# Antibody Fv designs against Glutaredoxin-C1

Target, Glutaredoxin-C1 from Arabidopsis thaliana: MGSMFSGNRMSKEEMEVVVNKAKEIVSAYPVVVFSKTYCGYCQRVKQLLTQLGATFKVLELDEMSDGGEIQSALSEWTGQTTVPNVFIKGNHIGGCDRVMETNKQGKLVPLLTEAGAIADNSSQL

Starting Fv, numbered sequentially along each chain: VH: EVQLVESGGGLVKPGGSLKLSCAASGFTFDFGYMSWVRQTPEKRLEWVAMIIWVDDKKYYPDSVKGRFTISRDNAKNTLYLQMSSLRSEDTAMYYCARLDGKDNFEYWGQGTLVTVSS VL: DIQMTQSPASQSASLGESVTITCLASQTILGELAWYQQKPGKSPQLLIYAADNLEDGVPSRFSGSGSGTKFSFKISSLQAEDFVSYYCQQTHKLPFTFGGGTKLEIK

Folding the sequences together gives this model.
């Protein structure tokens, strides 16, 4: 079955349903990346997370029948319309430049570790 | 100033091959998105290929997938479109285009004409 | 694929008038829509991105609006150079697709 919405603007009730779906998705995984397959900034974020050894869930919105509705819900919920749209432990981090800046500040690995997305580095001997 | 100059268009028979070039200047060529867009005789605009800077990943619509190959040579600041198994519906003006950071075709070349006819 | 339906295909108007061109997307594209101007014998030129943002150097008589599936492009106080062709394009999803175009002719 295709999208439950016709592609016109969602009603308030329809938007609430999709916002709740987006919240459930980000709660179900330590890291969620909302993405599009052809997006270079999305690929750059995924490459960084892979290099850091993180476990992360990717939703490729351009391949999903309700991807447009989910992207609208993310915009309503977080104020960010763009991809990549990154969440760690259910908390909105932002797009590519916010993730890269968080990493440059040395804060990304601790966030990923706290979320359970990577092994605790203090156990390396 | 950004400049994009296409070349290599011409007349070719169905089933033939042709390689288009786009000489680029005025920006960092090995970063960002480059694309080919064509305009048919009926004035319809059609996107036909894109290459991105991350691992030179390449994207095509189904209408040309398997027949067209986009590529680039960063040492020469040149984008290419290798076309094979050409069909009459491939007749068009082919534009080289660059997408800005907002995912829009901000810069376009002048175009090069490809005519596929018996 | 996302089909973009642009109307009208042609429009006559006089200098100083206003015109509105519309694009309908077959599914939501949020606000990820661009408008292009194409002068005869030239390549397209970006006027508006993300539905309602003017590209640098574009006169304020041009404007765009809409979100979801319905989009409008307006030219206020038409100038002689505005009687050319216009295209919308969605950037939401590959393949990128364009409207069929609108040719604006002086009355």
């Amino acid at each position: 079955m295709g999208s439950m919405f016709s592609g016109n603007r969602m009603s308030k009730e329809e938007m609430e349903v999709v916002v709740n779906k987006a919240k459930e998705i980000v709660s179900a995984y330590p890291v969620v990346v909302f993405s599009k397959t052809y997006c270079g900034y999305c690929q750059r974020v995924k490459q960084l997370l892979t290099q850091l050894g993180a476990t992360f869930k990717v939703l490729e919105l351009d391949e999903m029948s309700d991807g447009g509705e989910i992207q609208s819900a993310l915009s309503e919920w977080t104020g960010q319309t763009t991809v990549p749209n990154v969440f760690i432990k259910g908390n909105h981090i932002g797009g590519c430049d916010r993730v890269m800046e968080t990493n440059k500040q040395g804060k990304l690995v601790p966030l990923l570790t706290e979320a359970g997305a990577i092994a605790d580095n203090s156990s390396q001997l | 100033e950004v400049q994009l100059v296409e070349s290599g268009g011409g007349l070719v028979k169905p089933g033939g091959s042709l390689k288009l070039s786009c000489a680029a200047s005025g920006f960092t060529f090995d970063f960002g998105y480059m694309s080919w867009v064509r305009q048919t005789p009926e004035k319809r605009l059609e996107w036909v290929a894109m290459i991105i800077w991350v691992d030179d990943k390449k994207y095509y619509p189904d209408s040309v997938k398997g027949r067209f190959t986009i590529s680039r040579d960063n040492a020469k600041n040149t984008l290419y479109l290798q076309m094979s198994s050409l069909r009459s519906e491939d007749t068009a003006m082919y534009y080289c285009a660059r997408l800005d950071g907002k995912d829009n075709f901000e810069y376009w070349g002048q175009g090069t004409l490809v005519t596929v006819s018996s | 694929d996302i089909q973009m339906t642009q109307s009208p295909a042609s429009q006559s108007a006089s200098l100083g008038e206003s015109v509105t061109i519309t694009c309908l997307a077959s599914q939501t594209i949020l606000g990820e829509l661009a408008w292009y101007q194409q002068k005869p014998g030239k390549s397209p030129q970006l006027l508006i991105y993300a539905a309602d943002n003017l590209e640098d150097g574009v006169p304020s008589r041009f404007s765009g609006s809409g979100s979801g599936t319905k989009f409008s492009f307006k030219i206020s106080s038409l100038q002689a150079e505005d009687f050319v062709s216009y295209y919308c394009q969605q950037t939401h999803k590959l393949p990128f697709t364009f409207g069929g175009g609108t040719k604006l002719e002086i009355k």

All structures and binding outcomes here were computed rather than measured.

## Light E32R+F96L

The light E32R+F96L design was built from the starting Fv, the first lead, and was predicted to be the weaker binder. In CDR-L1, E32 had formed a salt bridge with target K36 and a hydrogen bond with target Q71, while F96 in CDR-L3 lay against target Y38. No reliable pose emerged. Arginine could repel the lysine, and leucine offers tyrosine less surface, but neither substitution was tested alone.

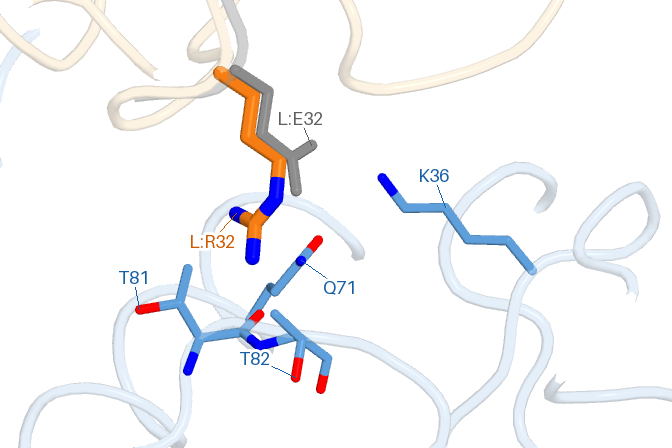
Light E32R overlaid on the lead's pose near target K36, Q71, T81 and T82, with the old side chain gray, the new one orange and target residues blue. Throughout, dashed lines are the polar contacts of just the one model drawn; only those that persist from model to model count as bonds in the text.

## Heavy F31V+Y59H

Heavy F31V+Y59H hurt predicted binding. F31 in CDR-H1 had only grazed target Y41, whereas Y59 in CDR-H2 rested on target Y38 and hydrogen-bonded to target Q43 and the T37 backbone. The design could not be placed with confidence. The shorter histidine may have failed to reach those partners, although the valine could also have contributed.

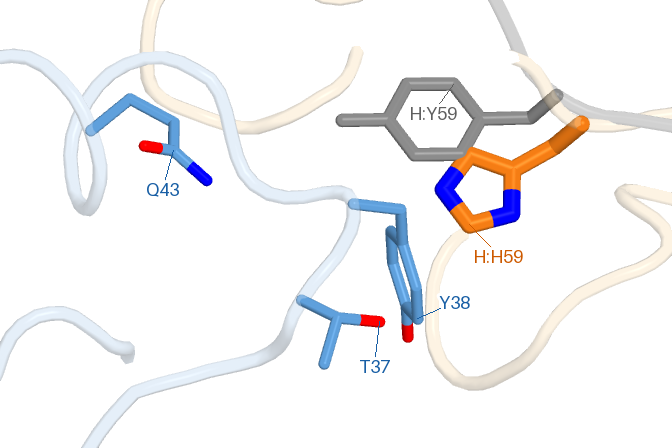
Heavy Y59H beside target T37, Y38 and Q43.

## Heavy F31L+W53Q

With heavy F31L+W53Q in place, predicted binding fell. W53 in CDR-H2 had covered target G40 and Y41, both helical residues, and F31 had brushed Y41. The new pose was uncertain. Removing both aromatic side chains plausibly left this patch poorly covered.

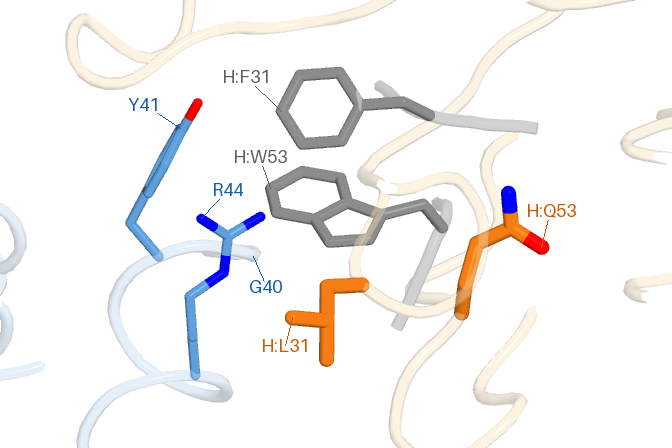
Heavy W53Q and F31L near target G40, Y41 and R44.

## Heavy M50F + light Q27G

The prediction placed heavy M50F + light Q27G below the current lead. Heavy M50 in CDR-H2 had packed against target Y38, and light Q27 in CDR-L1 had skimmed target G7. No dependable complex resulted. A rigid ring may fit beside Y38 less easily than flexible methionine, or glycine may have loosened the light-chain loop.

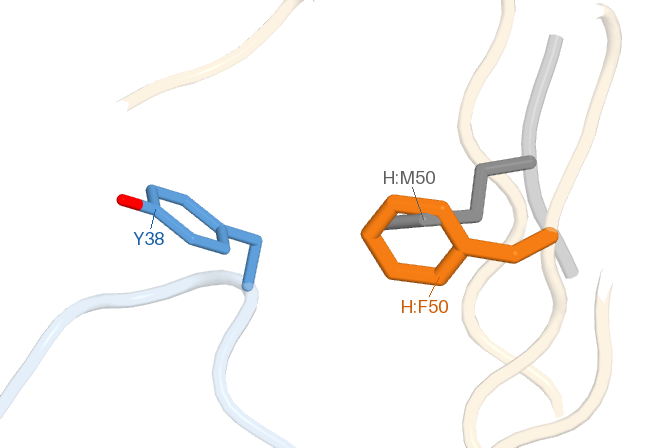
Heavy M50F next to target Y38.

## Heavy F31G

Judged against the current lead, heavy F31G had a looser predicted hold on the target. Its pose was unresolved, and losing a faint contact with target Y41 hardly explains that. Glycine's flexibility may have unsettled CDR-H1.

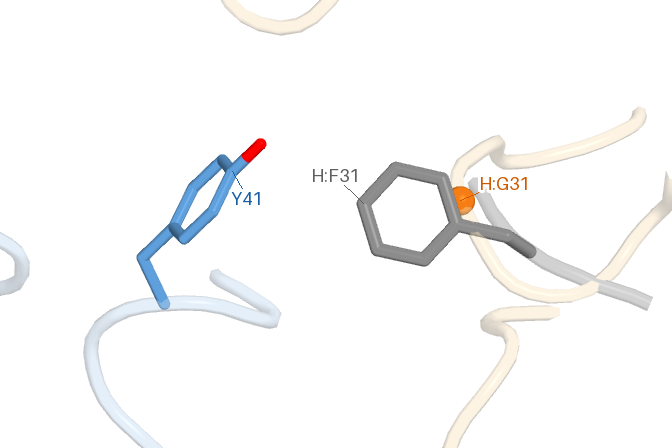
Heavy F31G superimposed on the lead's pose near target Y41.

## Heavy D55L

With heavy D55L, the Fv was expected to bind less avidly. D55 in CDR-H2 had hydrogen-bonded to target Q47, and the substituted design found no convincing pose. Leucine's side chain cannot make that bond, which suggests that a polar residue suited this position in the starting arrangement.

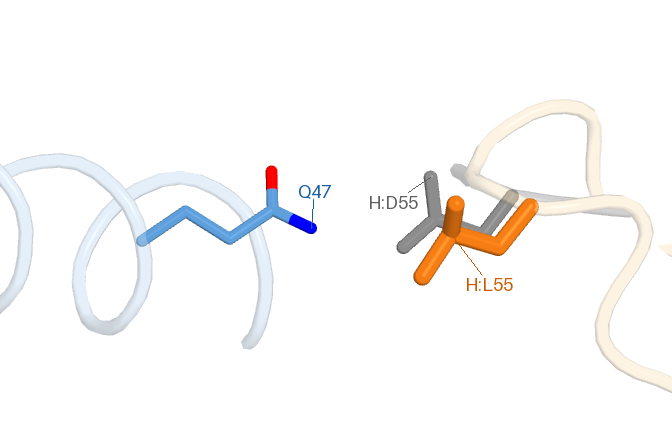
Heavy D55L superimposed on the lead's pose near target Q47.

## Heavy Y33S

The heavy Y33S design, made from the current lead, was the weaker binder in the model. Y33 in CDR-H1 had hydrogen-bonded to the backbone of target G40. The serine version gave no trustworthy pose. Serine keeps a hydroxyl, but probably holds it too far from the target and leaves a gap where the ring sat.

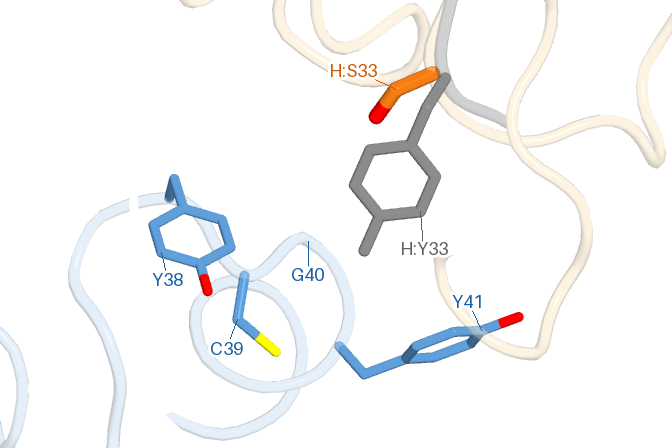
Heavy Y33S overlaid on the lead's pose beside target Y38, C39, G40 and Y41.

## Light L94Y

Light L94Y was detrimental to computed binding. L94 in CDR-L3 was one of several side chains gathered around target Y38, and with tyrosine there the binding mode became uncertain. The space may suit a compact hydrophobic group better than a long ring with a polar tip. The starting Fv remained the lead.

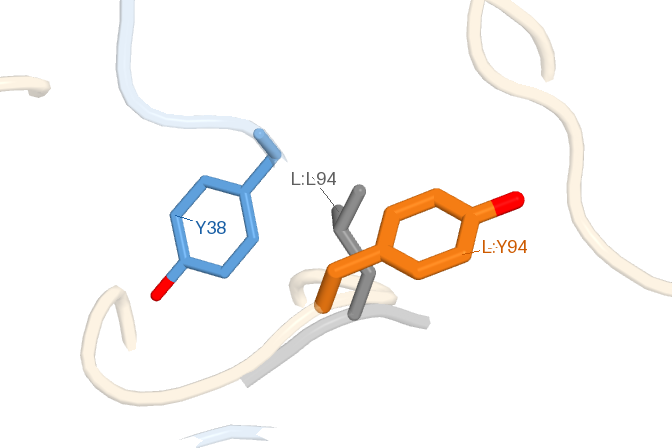
Light L94Y beside target Y38.

## Heavy W53Y+K102S

With heavy W53Y+K102S in place, predicted binding rose sharply, and this design became the current lead. Where W53 had lain on target G40 and Y41, Y53 packed against target Q43 and Q47 and hydrogen-bonded to Q47. In CDR-H3, K102 had made no consistent contact, but S102 settled against target Y41.

Neighboring residues also engaged: heavy I52 met target Y38, and heavy G101 formed backbone-to-backbone hydrogen bonds with target G40 and Y41. The smaller side chains may have let CDR-H3 approach closely enough to pair with the target's main chain. The gain belongs to the pair, since neither substitution was isolated.

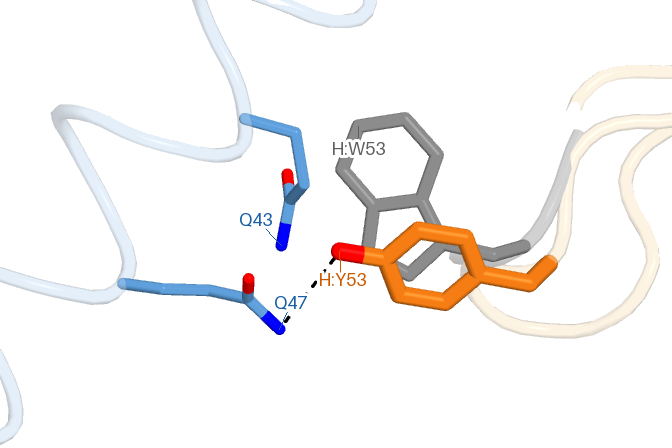
Heavy W53Y near target Q43 and Q47, with the previous binder overlaid on the new pose.

## Light L94R

Modelling put light L94R far below the current lead. Leucine had packed against target Y38, and arginine left no credible pose. A long, charged side chain is probably hard to accommodate in that largely hydrophobic cluster. As with tyrosine, the replacement was both larger and more polar than leucine.

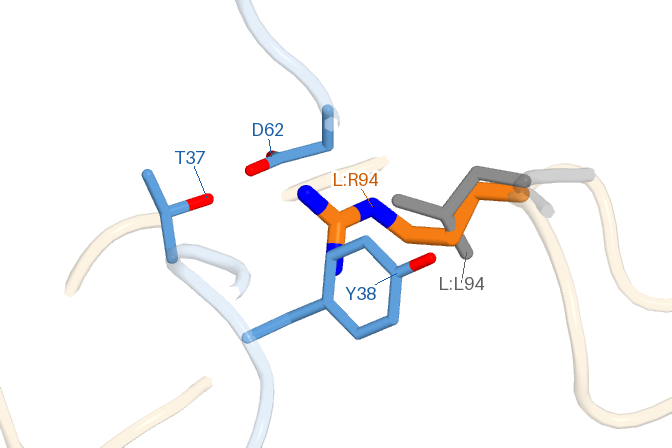
Light L94R laid over the lead's pose near target T37, Y38 and D62.

## Heavy Y59F

Compared with the current lead, heavy Y59F had a looser computed grip. Phenylalanine preserved the packing against target Y38 but lost the hydrogen bond to target T37. Elsewhere, light Q27 shifted from target G7 to N8. Because the substitution removed only a hydroxyl, it gave fairly direct evidence that the bond to T37 mattered.

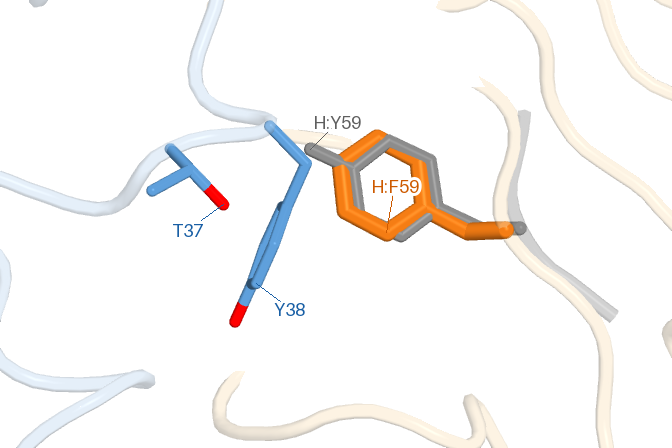
Heavy Y59F beside target T37 and Y38.

## Heavy K57R+D103S

With heavy K57R+D103S, the Fv was predicted to bind more avidly, and both substitutions were carried forward. K57 in CDR-H2 had formed a salt bridge with target E63. Arginine kept it and added packing against target T37, plausibly through its broad, flat guanidinium group. In CDR-H3, D103 had rested on target Y38, which S103 only grazed. Removing a charge beside that ring may have offset the reduced contact, but the two effects were not separated.

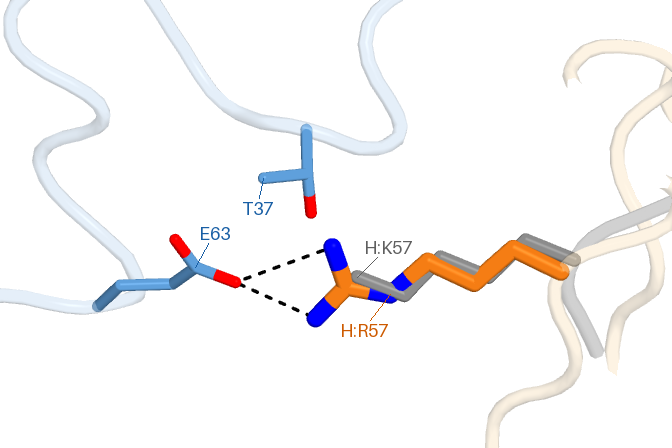
Heavy K57R with target T37 and E63.

## Heavy Y33N+I52T

Built on the current lead, the heavy Y33N+I52T design was predicted to bind more weakly. Y33 had packed against target Y38 and G40, whereas N33 hydrogen-bonded to the Y38 backbone. I52 in CDR-H2 had also lain against Y38, but T52 made only glancing contact with it and target T37. Light L30 lost its contact with target T81. The new hydrogen bond apparently did not repay the lost packing.

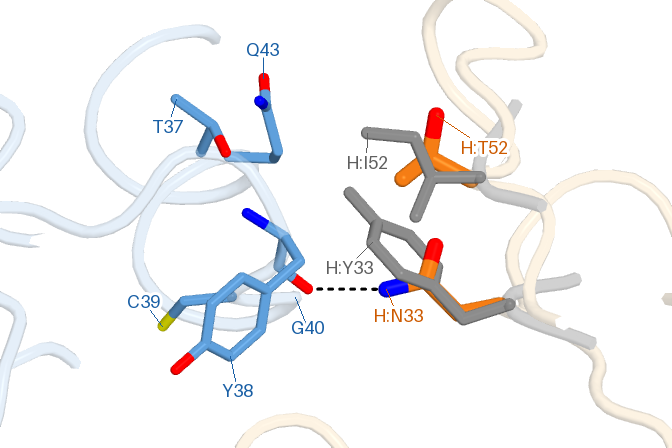
Heavy Y33N and I52T near target T37, Y38, C39, G40 and Q43.

## Heavy R57Y+G101M

Heavy R57Y+G101M badly hurt modelled binding. R57 had engaged target T37 and E63, while G101 bonded to the backbone of target G40 and Y41. The complex could no longer be modelled reliably. Tyrosine cannot form the salt bridge, and methionine may obstruct the close approach that glycine allowed. Either could account for the loss.

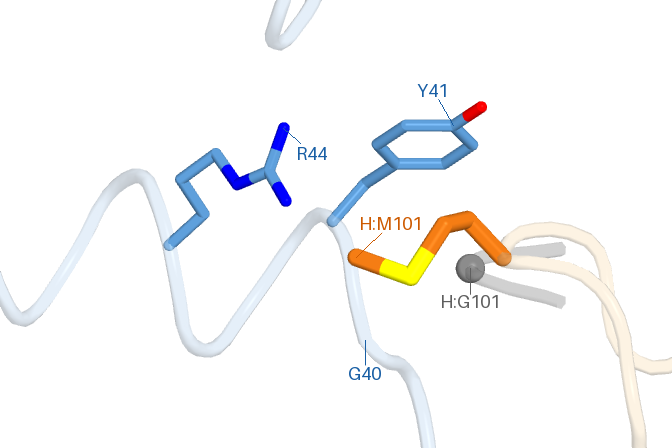
Heavy G101M near target G40, Y41 and R44.

## Light T91V+L94F

With light T91V+L94F in place, computed binding fell steeply. The local CDR-L3 contacts changed little: V91 brushed target Y38 as threonine had, and F94 packed against it as leucine had. Heavy R57, however, lost its packing on target T37. These contacts do not explain so large a drop. Crowding at light 94 would fit the tyrosine and arginine results, though T91V may share responsibility.

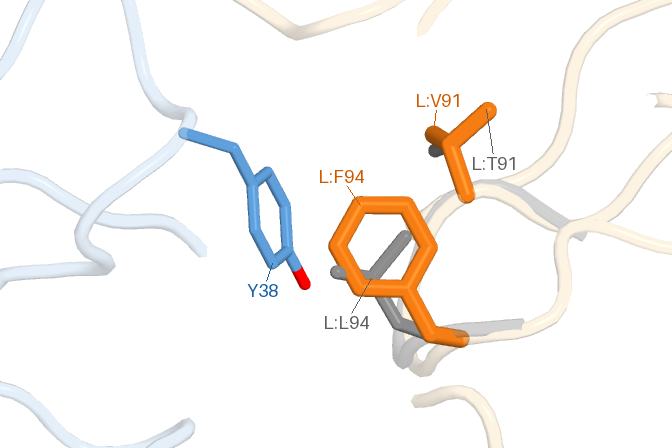
Light L94F and T91V around target Y38.

## Heavy F31D

The calculations placed heavy F31D above the current lead, which it replaced. By this stage F31 had no persistent contact with the target, and D31 had none either, so the contacts leave the gain unexplained. An indirect effect on CDR-H1 or on overall charge is possible. The valine, leucine and glycine substitutions had been made in the starting Fv, which limits comparison with them.

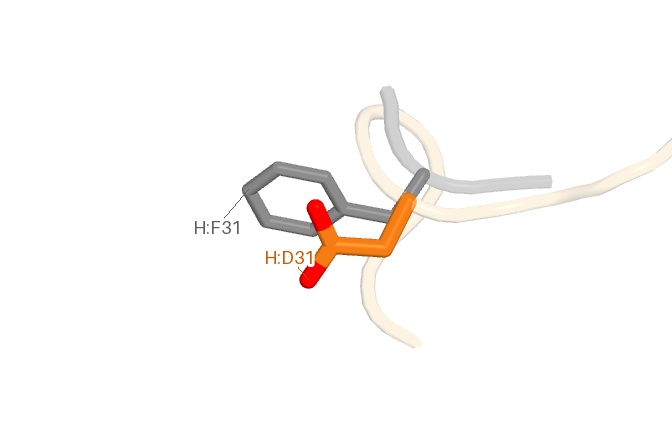
Heavy F31D, with no target residue close enough to be drawn.

## Heavy R57W+Y59V

Against the current lead, heavy R57W+Y59V had a much looser predicted hold. W57 packed against target T37 and Y38 but gave up arginine's salt bridge with target E63. V59 had no lasting contact, losing tyrosine's hydrogen bond to T37 and its packing on Y38. Heavy I52 and V54 also disengaged from target Y38 and Q43, respectively.

Heavy S103 gained packing and a hydrogen bond at target Y38, and the light T91 backbone bonded to it too. These additions apparently could not replace the lost CDR-H2 interactions, and the design was dropped.

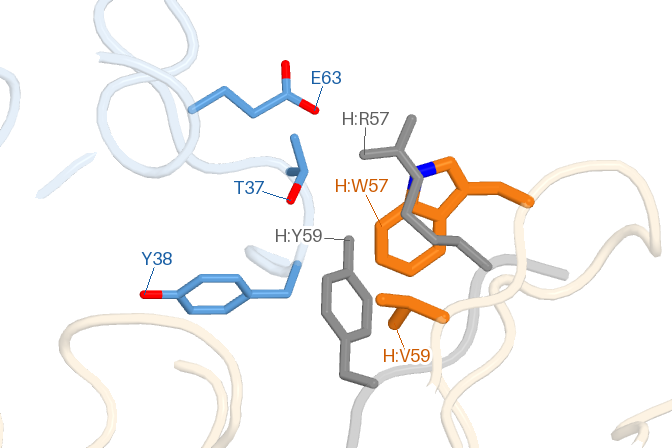
Heavy R57W and Y59V near target T37, Y38 and E63.

## The resulting design and the target's preferences

The best design carried heavy F31D+W53Y+K57R+K102S+D103S with an unchanged light chain. Its interface was modelled with confidence, and it was predicted to bind far better than the starting Fv.

Its sequence: VH: EVQLVESGGGLVKPGGSLKLSCAASGFTFDDGYMSWVRQTPEKRLEWVAMIIYVDDRKYYPDSVKGRFTISRDNAKNTLYLQMSSLRSEDTAMYYCARLDGSSNFEYWGQGTLVTVSS VL: DIQMTQSPASQSASLGESVTITCLASQTILGELAWYQQKPGKSPQLLIYAADNLEDGVPSRFSGSGSGTKFSFKISSLQAEDFVSYYCQQTHKLPFTFGGGTKLEIK

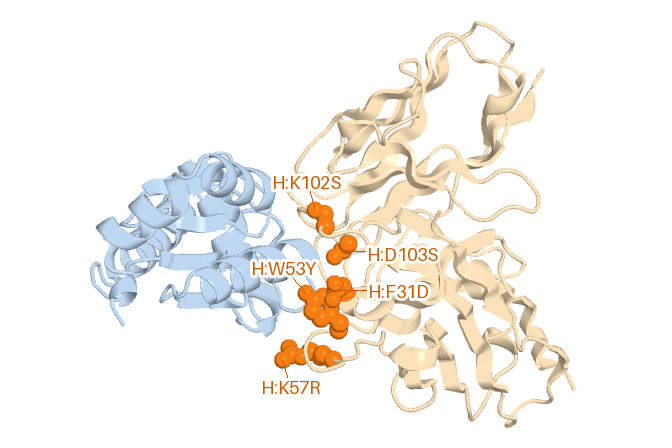
The final complex, with the target pale blue, the binder pale orange and side chains that differ from the start as orange spheres.

The predictions favor an interface centered on target Y38, a loop residue enclosed by heavy Y33, M50, I52 and Y59 and light L94 and F96. They favor keeping these hydrophobic and aromatic side chains at their present sizes, including the heavy Y59 hydroxyl that bonds to target T37. The light H92 backbone adds hydrogen bonds to target K36 and Y38.

At target G40 and Y41, the models favor a close CDR-H3 approach, with glycine at heavy 101 and a small serine at 102. On either side of the central cluster they favor complementary charges: heavy R57 for target E63, and light E32 for target K36. Heavy V54 against target Q43 and light L30 against target Q71, S72 and T81 complete the packing. Heavy Y53, S103 and D31 are worth keeping, though none had a firm contact in the final model.

The predictions argue against enlarging light L94, shrinking heavy Y33, removing the heavy Y59 hydroxyl or adding bulk at heavy G101. They also disfavored every design that gave up either salt bridge. Several of these cautions rest on paired substitutions, so they identify risky changes more securely than individual causes.